Q: The target is a PRC-barrel domain-containing protein from Phyllobacteriaceae.

Target sequence: MKSMSLVLAAAALASLSNVASAQTSTWVEVDDKTMVAPFNVDADRLEDMDVHNAAGQKIGEIEDVIGTDRAAATALVVDFDDQAGFGDRDDIIVPIERFSLDGVKLVLKDDAATVAAYEVYKD

Starting nanobody, numbered sequentially: QVQLQESGGGLVQAGGSLRLSCAASGSILSILIMGWYRQAPGKEREFVATITDDGNTRYADSVKGRFTISRDNAKNTVYLQMNSLKPEDTAVYYCAVLGRDRSSPGRYLNYWGQGTQVTVSS

In silico complex, binder last:
Amino acid sequence: MKSMSLVLAAAALASLSNVASAQTSTWVEVDDKTMVAPFNVDADRLEDMDVHNAAGQKIGEIEDVIGTDRAAATALVVDFDDQAGFGDRDDIIVPIERFSLDGVKLVLKDDAATVAAYEVYKD
Amino acid sequence: QVQLQESGGGLVQAGGSLRLSCAASGSILSILIMGWYRQAPGKEREFVATITDDGNTRYADSVKGRFTISRDNAKNTVYLQMNSLKPEDTAVYYCAVLGRDRSSPGRYLNYWGQGTQVTVSS
């Protein structure tokens, strides 16, 4: 578990306890050779792929493959291109089911409005 | 930088077979996915089949059981065996590749061939 909190003060500063809040958003990077079942591509290769919209235009890049377990991917971390209409947004966690591998292109089904609600991946 | 050369298209009677080939050449570092799309007159380009470098295949429902994709990684070549051809298979067939070249070694890029005509007469 990677702590995203500046302070893990459980005893002396109980009002600043991060334990409960950290449990709901703990992410780990998936092992490089783990197959990502929807795409039949391992995580290492998926991380080198561009992301496209439904029209086939590049909108960003995969930065990481993550999940709650190193052996099972459940989300992708996307770095959206500045000019793609998604705003100046980097390292966005997008659930894996929002993507499809359309032949030779990785496609995100969600539009910018939907993506605006997704959380930022904090390392 | 990367060139895709399709071959094997032509005219065939319904029920017949054709085998398409596509060889990739140029400044290739690696190829993850090779595959085929097709476009009939007045229709959108559609996915036909893909194969990954470790042999995982995907097919459009309209071709399952009739078409078989394979590849030779040593030759950077993909094949599409098309059996039991129907008039609705008439289209320009495009080779497609997801790969890395010398100009962008850290990213996979898409490459497309010029297309080869397949015509299935009734």

A: All structures and outcomes here are model predictions, and experiments might show something different.

Q: How does the nanobody fare with V97Y, L98Q and N110W in CDR3?

A: It ranks far worse, with no reliable pose. Originally, Leu98 rests against the target's Met49 and Val104, Asn110 hydrogen-bonds to the Val104 backbone, and Val97 only grazes Val104. Polar glutamine may suit that greasy patch poorly, but the three effects cannot be separated.

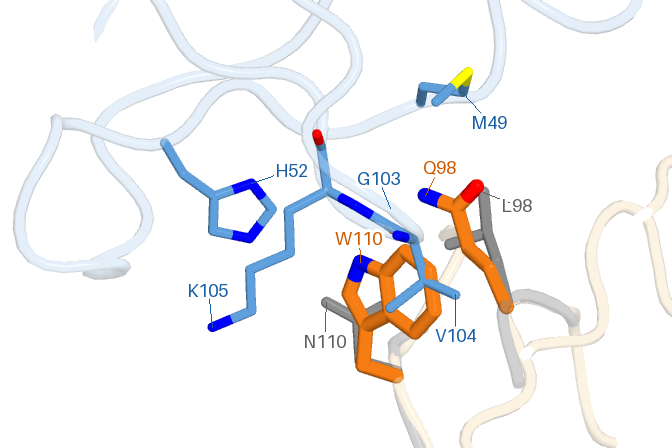
N110W and L98Q overlaid on the starting pose near target Met49, Val104 and Lys105, with old side chains gray, new ones orange and target residues blue. Throughout, dashed lines are the polar contacts of just the one model drawn; the description keeps to bonds found in a majority of the models.

Q: What about T50S in CDR2, with R100Y and N110I in CDR3?

A: This variant ranks better and becomes the reference. Ser50 keeps threonine's contact with target Gly103. Tyr100 replaces arginine's salt bridge to target Asp48 with a hydrogen bond, still lying against it. Ile110 gives up the backbone hydrogen bond but nestles against target Val104 and Lys105, plausibly a good nonpolar fit. The binder's Leu32 also gains contact with Val41, and its Tyr108 a hydrogen bond to Arg45. No single mutation can take the credit.

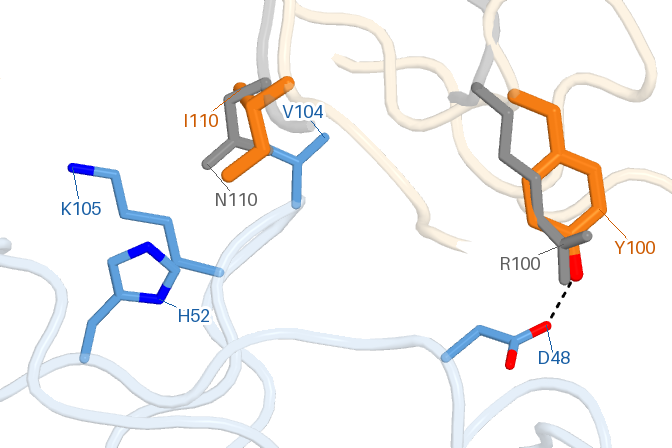
N110I and R100Y with target Asp48, Val104 and Lys105.

Q: And I33V in CDR1, with L98A and Y108F?

A: The set is computed to be highly unfavorable, and no dependable pose emerges. Shortening Ile33 and Leu98 could leave gaps over the target's Leu101, Val104 and Met49. Phenylalanine also lacks the hydroxyl available to Tyr108 for bonding with target Arg45.

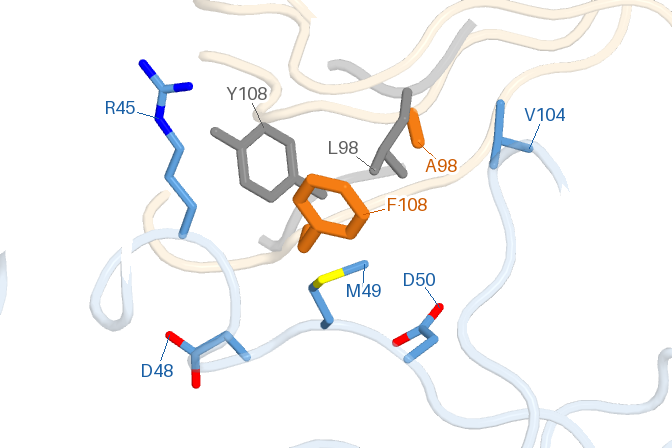
Y108F and L98A with target Arg45, Asp48, Met49 and Val104.

Q: What happens with D54L, R58P and R107W?

A: Binding is far less likely, by the model, which cannot settle on a placement. In the reference, Arg107 in CDR3 forms a salt bridge with target Asp50 and hydrogen-bonds to the backbone of Glu47, Asp48 and Met49, a network tryptophan could hardly reproduce. Arg58 bonds to the target backbone at Pro38 and Leu101, while Asp54 just brushes Met35. Any of the mutations could contribute.

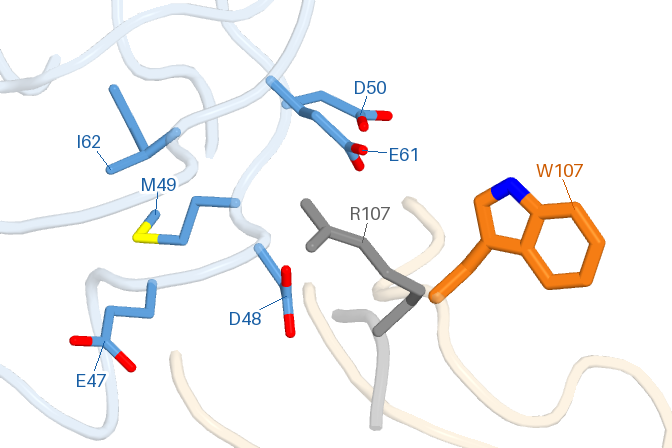
R107W with target Glu47, Asp48, Met49, Asp50 and Glu61.

Q: How about R58Q, G106R and R107I?

A: They rank far worse, leaving the pose uncertain. Isoleucine offers neither charge nor side-chain hydrogen bonds to the acidic patch that Arg107 occupies. The variant also alters Arg58's backbone-binding side chain and adds bulk at Gly106, which skims target Asp48, so the cause is unresolved.

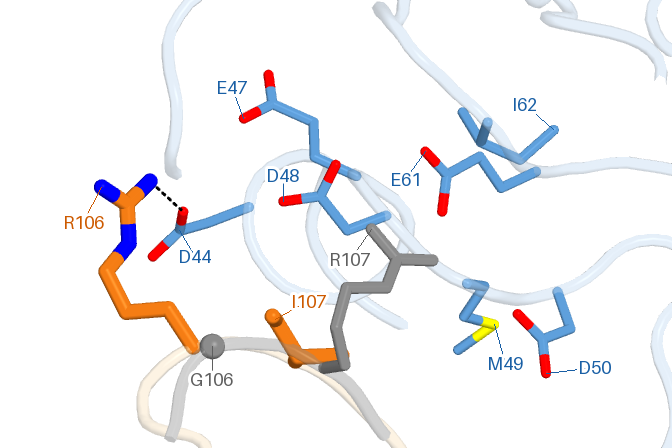
R107I and G106R with target Asp44, Asp48, Asp50 and Glu61.

Q: What does V97R do alone?

A: It is computed to be very unfavorable, with no trustworthy pose. Val97's marginal contact with target Val104 does not explain this. A long, charged side chain may disturb the base of CDR3.

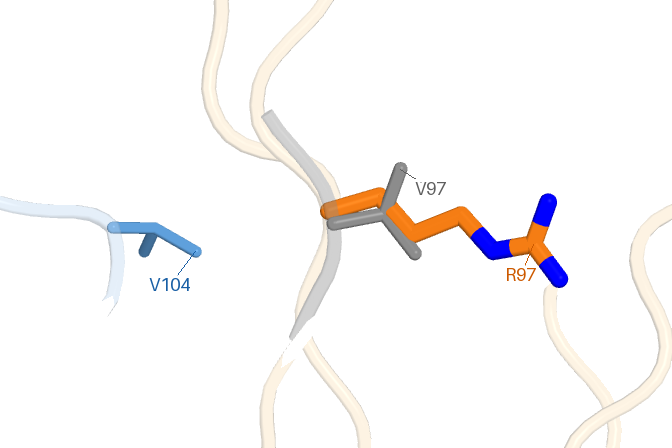
V97R with target Val104.

Q: And R58L, Y100A and R107Y?

A: The variant ranks far below the reference and has no clear docking position. It removes Arg58's backbone bonds, Tyr100's hold on target Asp48 and Arg107's charge pairing with Asp50 all at once, so their separate costs are unknown.

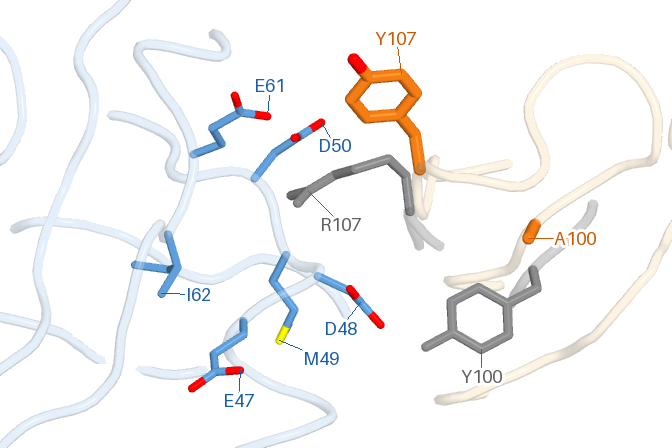
R107Y and Y100A with target Asp48, Asp50 and Glu61.

Q: What comes of D53Y, L98R and Y108R?

A: The model finds this nanobody much less likely to bind and cannot place it reliably. Tyrosine cannot keep Asp53's salt bridge to target Arg45. The arginines would put positive charge beside that same Arg45 and on the nonpolar Met49 and Val104, both plausible mismatches.

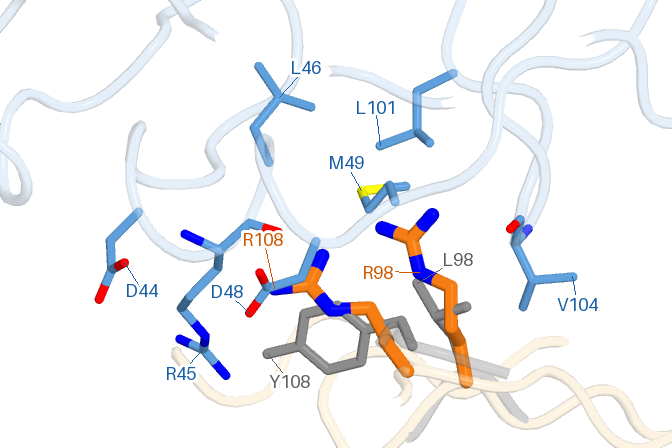
Y108R and L98R overlaid on the reference pose near target Arg45, Asp48, Met49 and Val104.

Q: What about Y108L by itself?

A: It ranks better and is carried forward. Leucine loses tyrosine's hydrogen bond to target Arg45, but still lies against Arg45 and Asp48, keeps the main-chain hydrogen bond with Asp48 and adds contact with Met49. Nonpolar fit appears to matter more here than the hydroxyl.

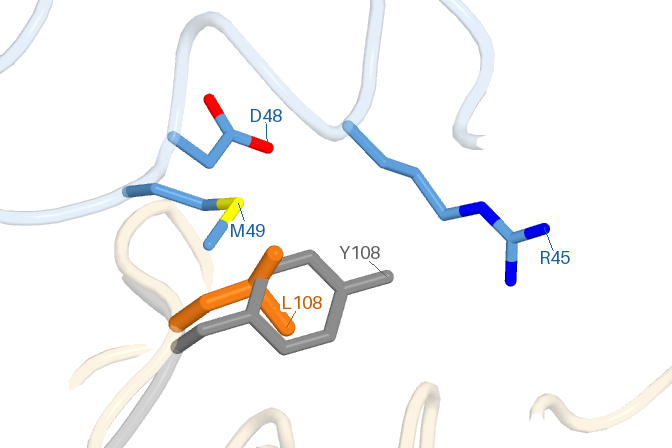
Y108L with target Arg45, Asp48 and Met49.

Q: How do L32V, D53W and R107K compare?

A: They rank much worse. Val32 retains contact with target Arg45 but loses Val41, and Trp53 abandons the Arg45 salt bridge without finding a stable partner. Lys107 keeps salt bridges to target Asp50 and Glu61 but loses arginine's backbone bonds. Charge alone may be insufficient there, though the other losses cloud that inference.

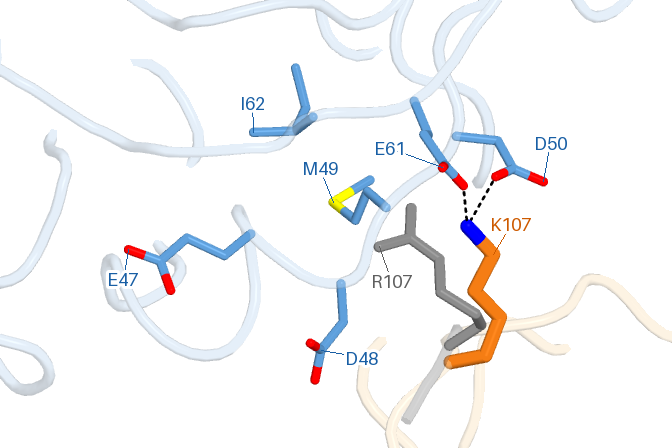
R107K with target Glu47, Asp48, Met49, Asp50 and Glu61.

Q: And P105G in CDR3?

A: The mutation is computed to be unfavorable. Neither residue touches the target consistently, so contacts offer no explanation. Proline may help hold the loop in shape, whereas glycine would loosen it.

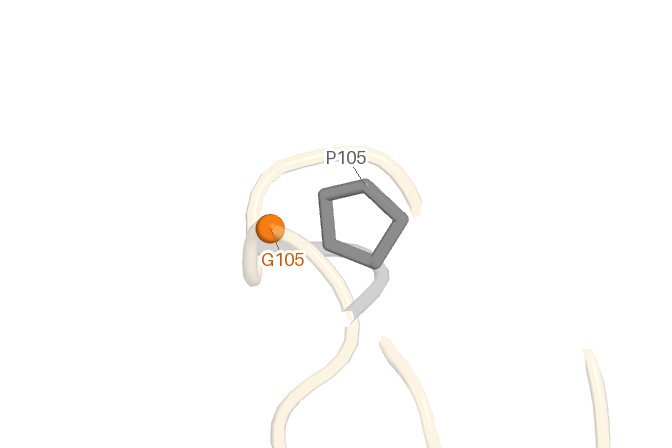
P105G, with no target residue close enough to be drawn.

Q: What of R58L, V97A and L98Y?

A: This combination ranks far worse, without a credible pose. Leucine cannot make Arg58's hydrogen bonds to target Pro38 and Leu101, alanine shrinks the base of CDR3, and tyrosine may crowd Leu98's place against target Met49 and Val104. Their shares are unclear.

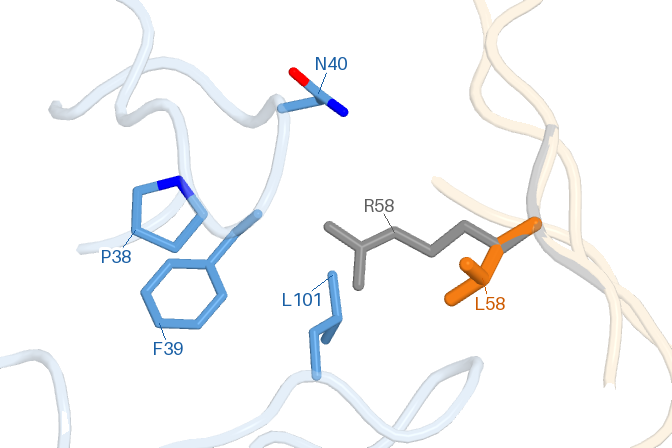
R58L overlaid on the reference pose near target Pro38, Asn40 and Leu101.

Q: What does I33R do?

A: It makes binding far less likely, by the model, and the nanobody docks differently. Ile33 covers target Leu101 and Val104, whereas Arg33 forms a salt bridge with target Glu97. The original nonpolar site probably accommodates a charge poorly.

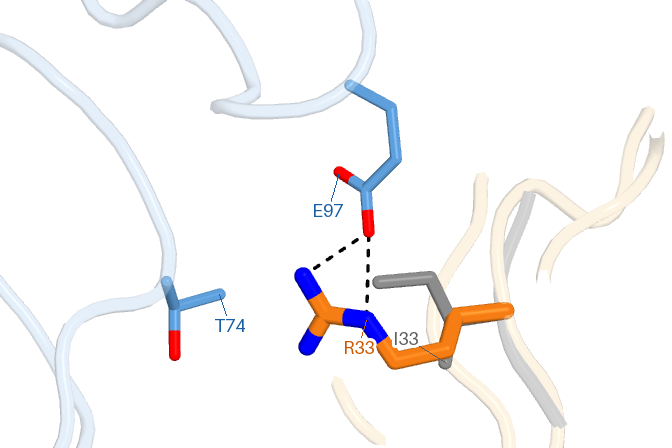
I33R in superimposed binders, with target Thr74 and Glu97.

Q: And Y100L?

A: It ranks far worse. Tyrosine leans on target Asp48 and hydrogen-bonds to it, while leucine makes no lasting target contact. The binder's Leu108 also loses touch with Arg45. Position 100 seems to need reach and a hydrogen-bond donor, which both tyrosine and the original arginine supply.

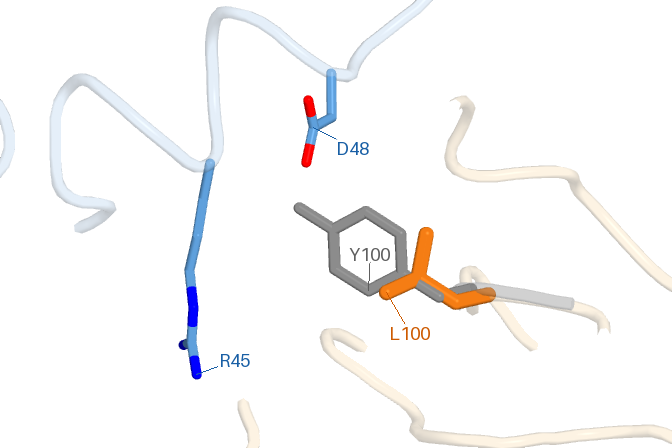
Y100L with target Arg45 and Asp48.

Q: How about I33Y, D53E and N56S?

A: Together they are computed to be strongly unfavorable, and the pose becomes unreliable. Tyrosine may be too large for Ile33's site at target Leu101 and Val104. Glutamate lengthens the side chain that pairs with target Arg45, and serine shortens the one touching Asn40. None is tested alone.

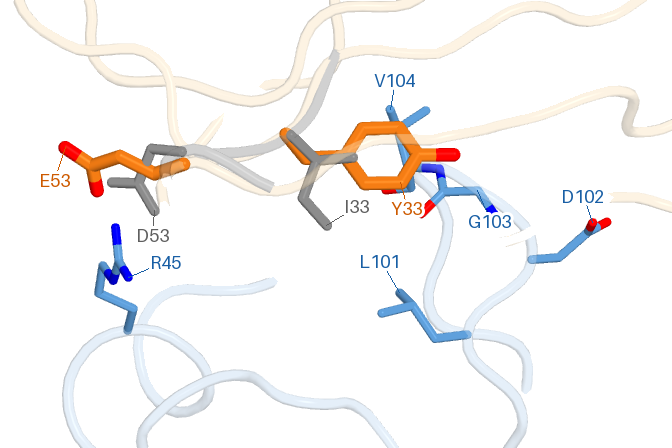
I33Y and D53E overlaid on the reference pose near target Arg45, Leu101 and Val104.

Q: What happens with D54G and R58S in the CDR2 region, plus D101P in CDR3?

A: The variant ranks better and becomes the reference. Binder positions 54 and 101 have no persistent target contact before or after, and Ser58 loses Arg58's bonds to target Pro38 and Leu101. The binder's Arg107 gains a hydrogen bond to the Ile62 backbone, while its Leu108 loses Met49. These contacts do not clearly explain the gain, which might come from loop shape. Arg58 is dispensable here, so its replacement need not account for the earlier setbacks.

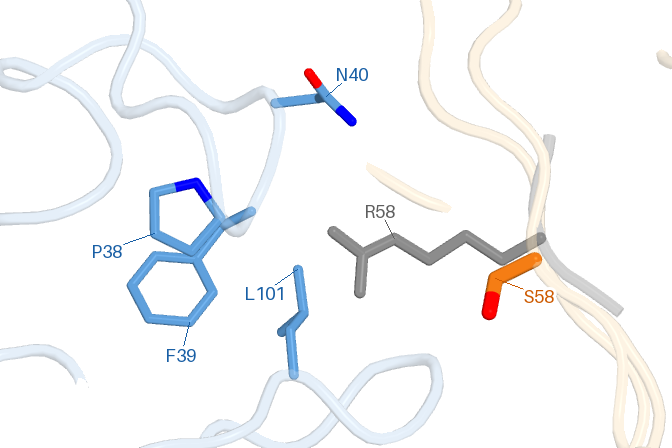
R58S with target Pro38, Asn40 and Leu101.

Q: Which design is best overall?

A: This last variant, which carries T50S, D54G, R58S, R100Y, D101P, Y108L and N110I. It ranks far better than the start, and its interface is predicted with confidence.

Final sequence: QVQLQESGGGLVQAGGSLRLSCAASGSILSILIMGWYRQAPGKEREFVASITDGGNTSYADSVKGRFTISRDNAKNTVYLQMNSLKPEDTAVYYCAVLGYPRSSPGRLLIYWGQGTQVTVSS

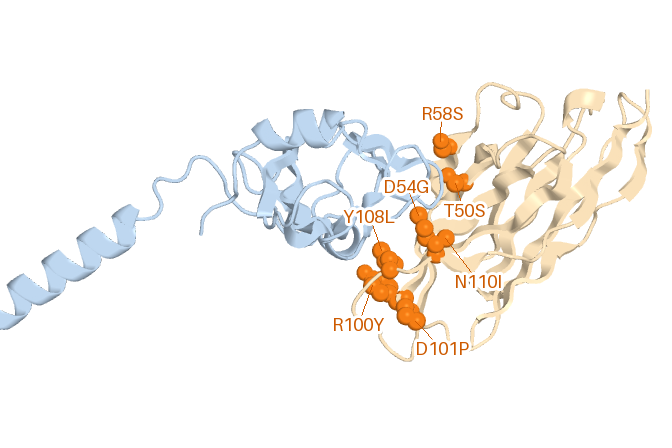
The whole final complex, with the target pale blue, the binder pale orange and side chains that differ from the start as orange spheres.

Q: What does this target want from a binder?

A: The predictions favor medium-sized nonpolar side chains over the target's Met49, Leu101 and Val104, supplied by the binder's Ile33, Leu98 and Ile110, with Ala96 alongside. Framework Tyr37 hydrogen-bonds to the target backbone at Asp102 and Val104, while Phe47 and Ser50 cover Gly103.

At the charged patch, they favor arginine at binder position 107, pairing with target Asp50 and Glu61 while bonding to nearby backbone. Position 100 suits a long hydrogen-bond donor such as tyrosine for Asp48, and 108 suits leucine against Arg45 and Asp48. The binder's Asp53 pairs with Arg45, with Leu32 close by, although neither is tested alone.

The clearest things to avoid, by the model, are arginine at 33 or 97, leucine at 100 and glycine at 105. Every variant replacing Leu98 or Arg107 also ranks far worse, but always with other mutations present, so the case for keeping those two rests partly on their contacts.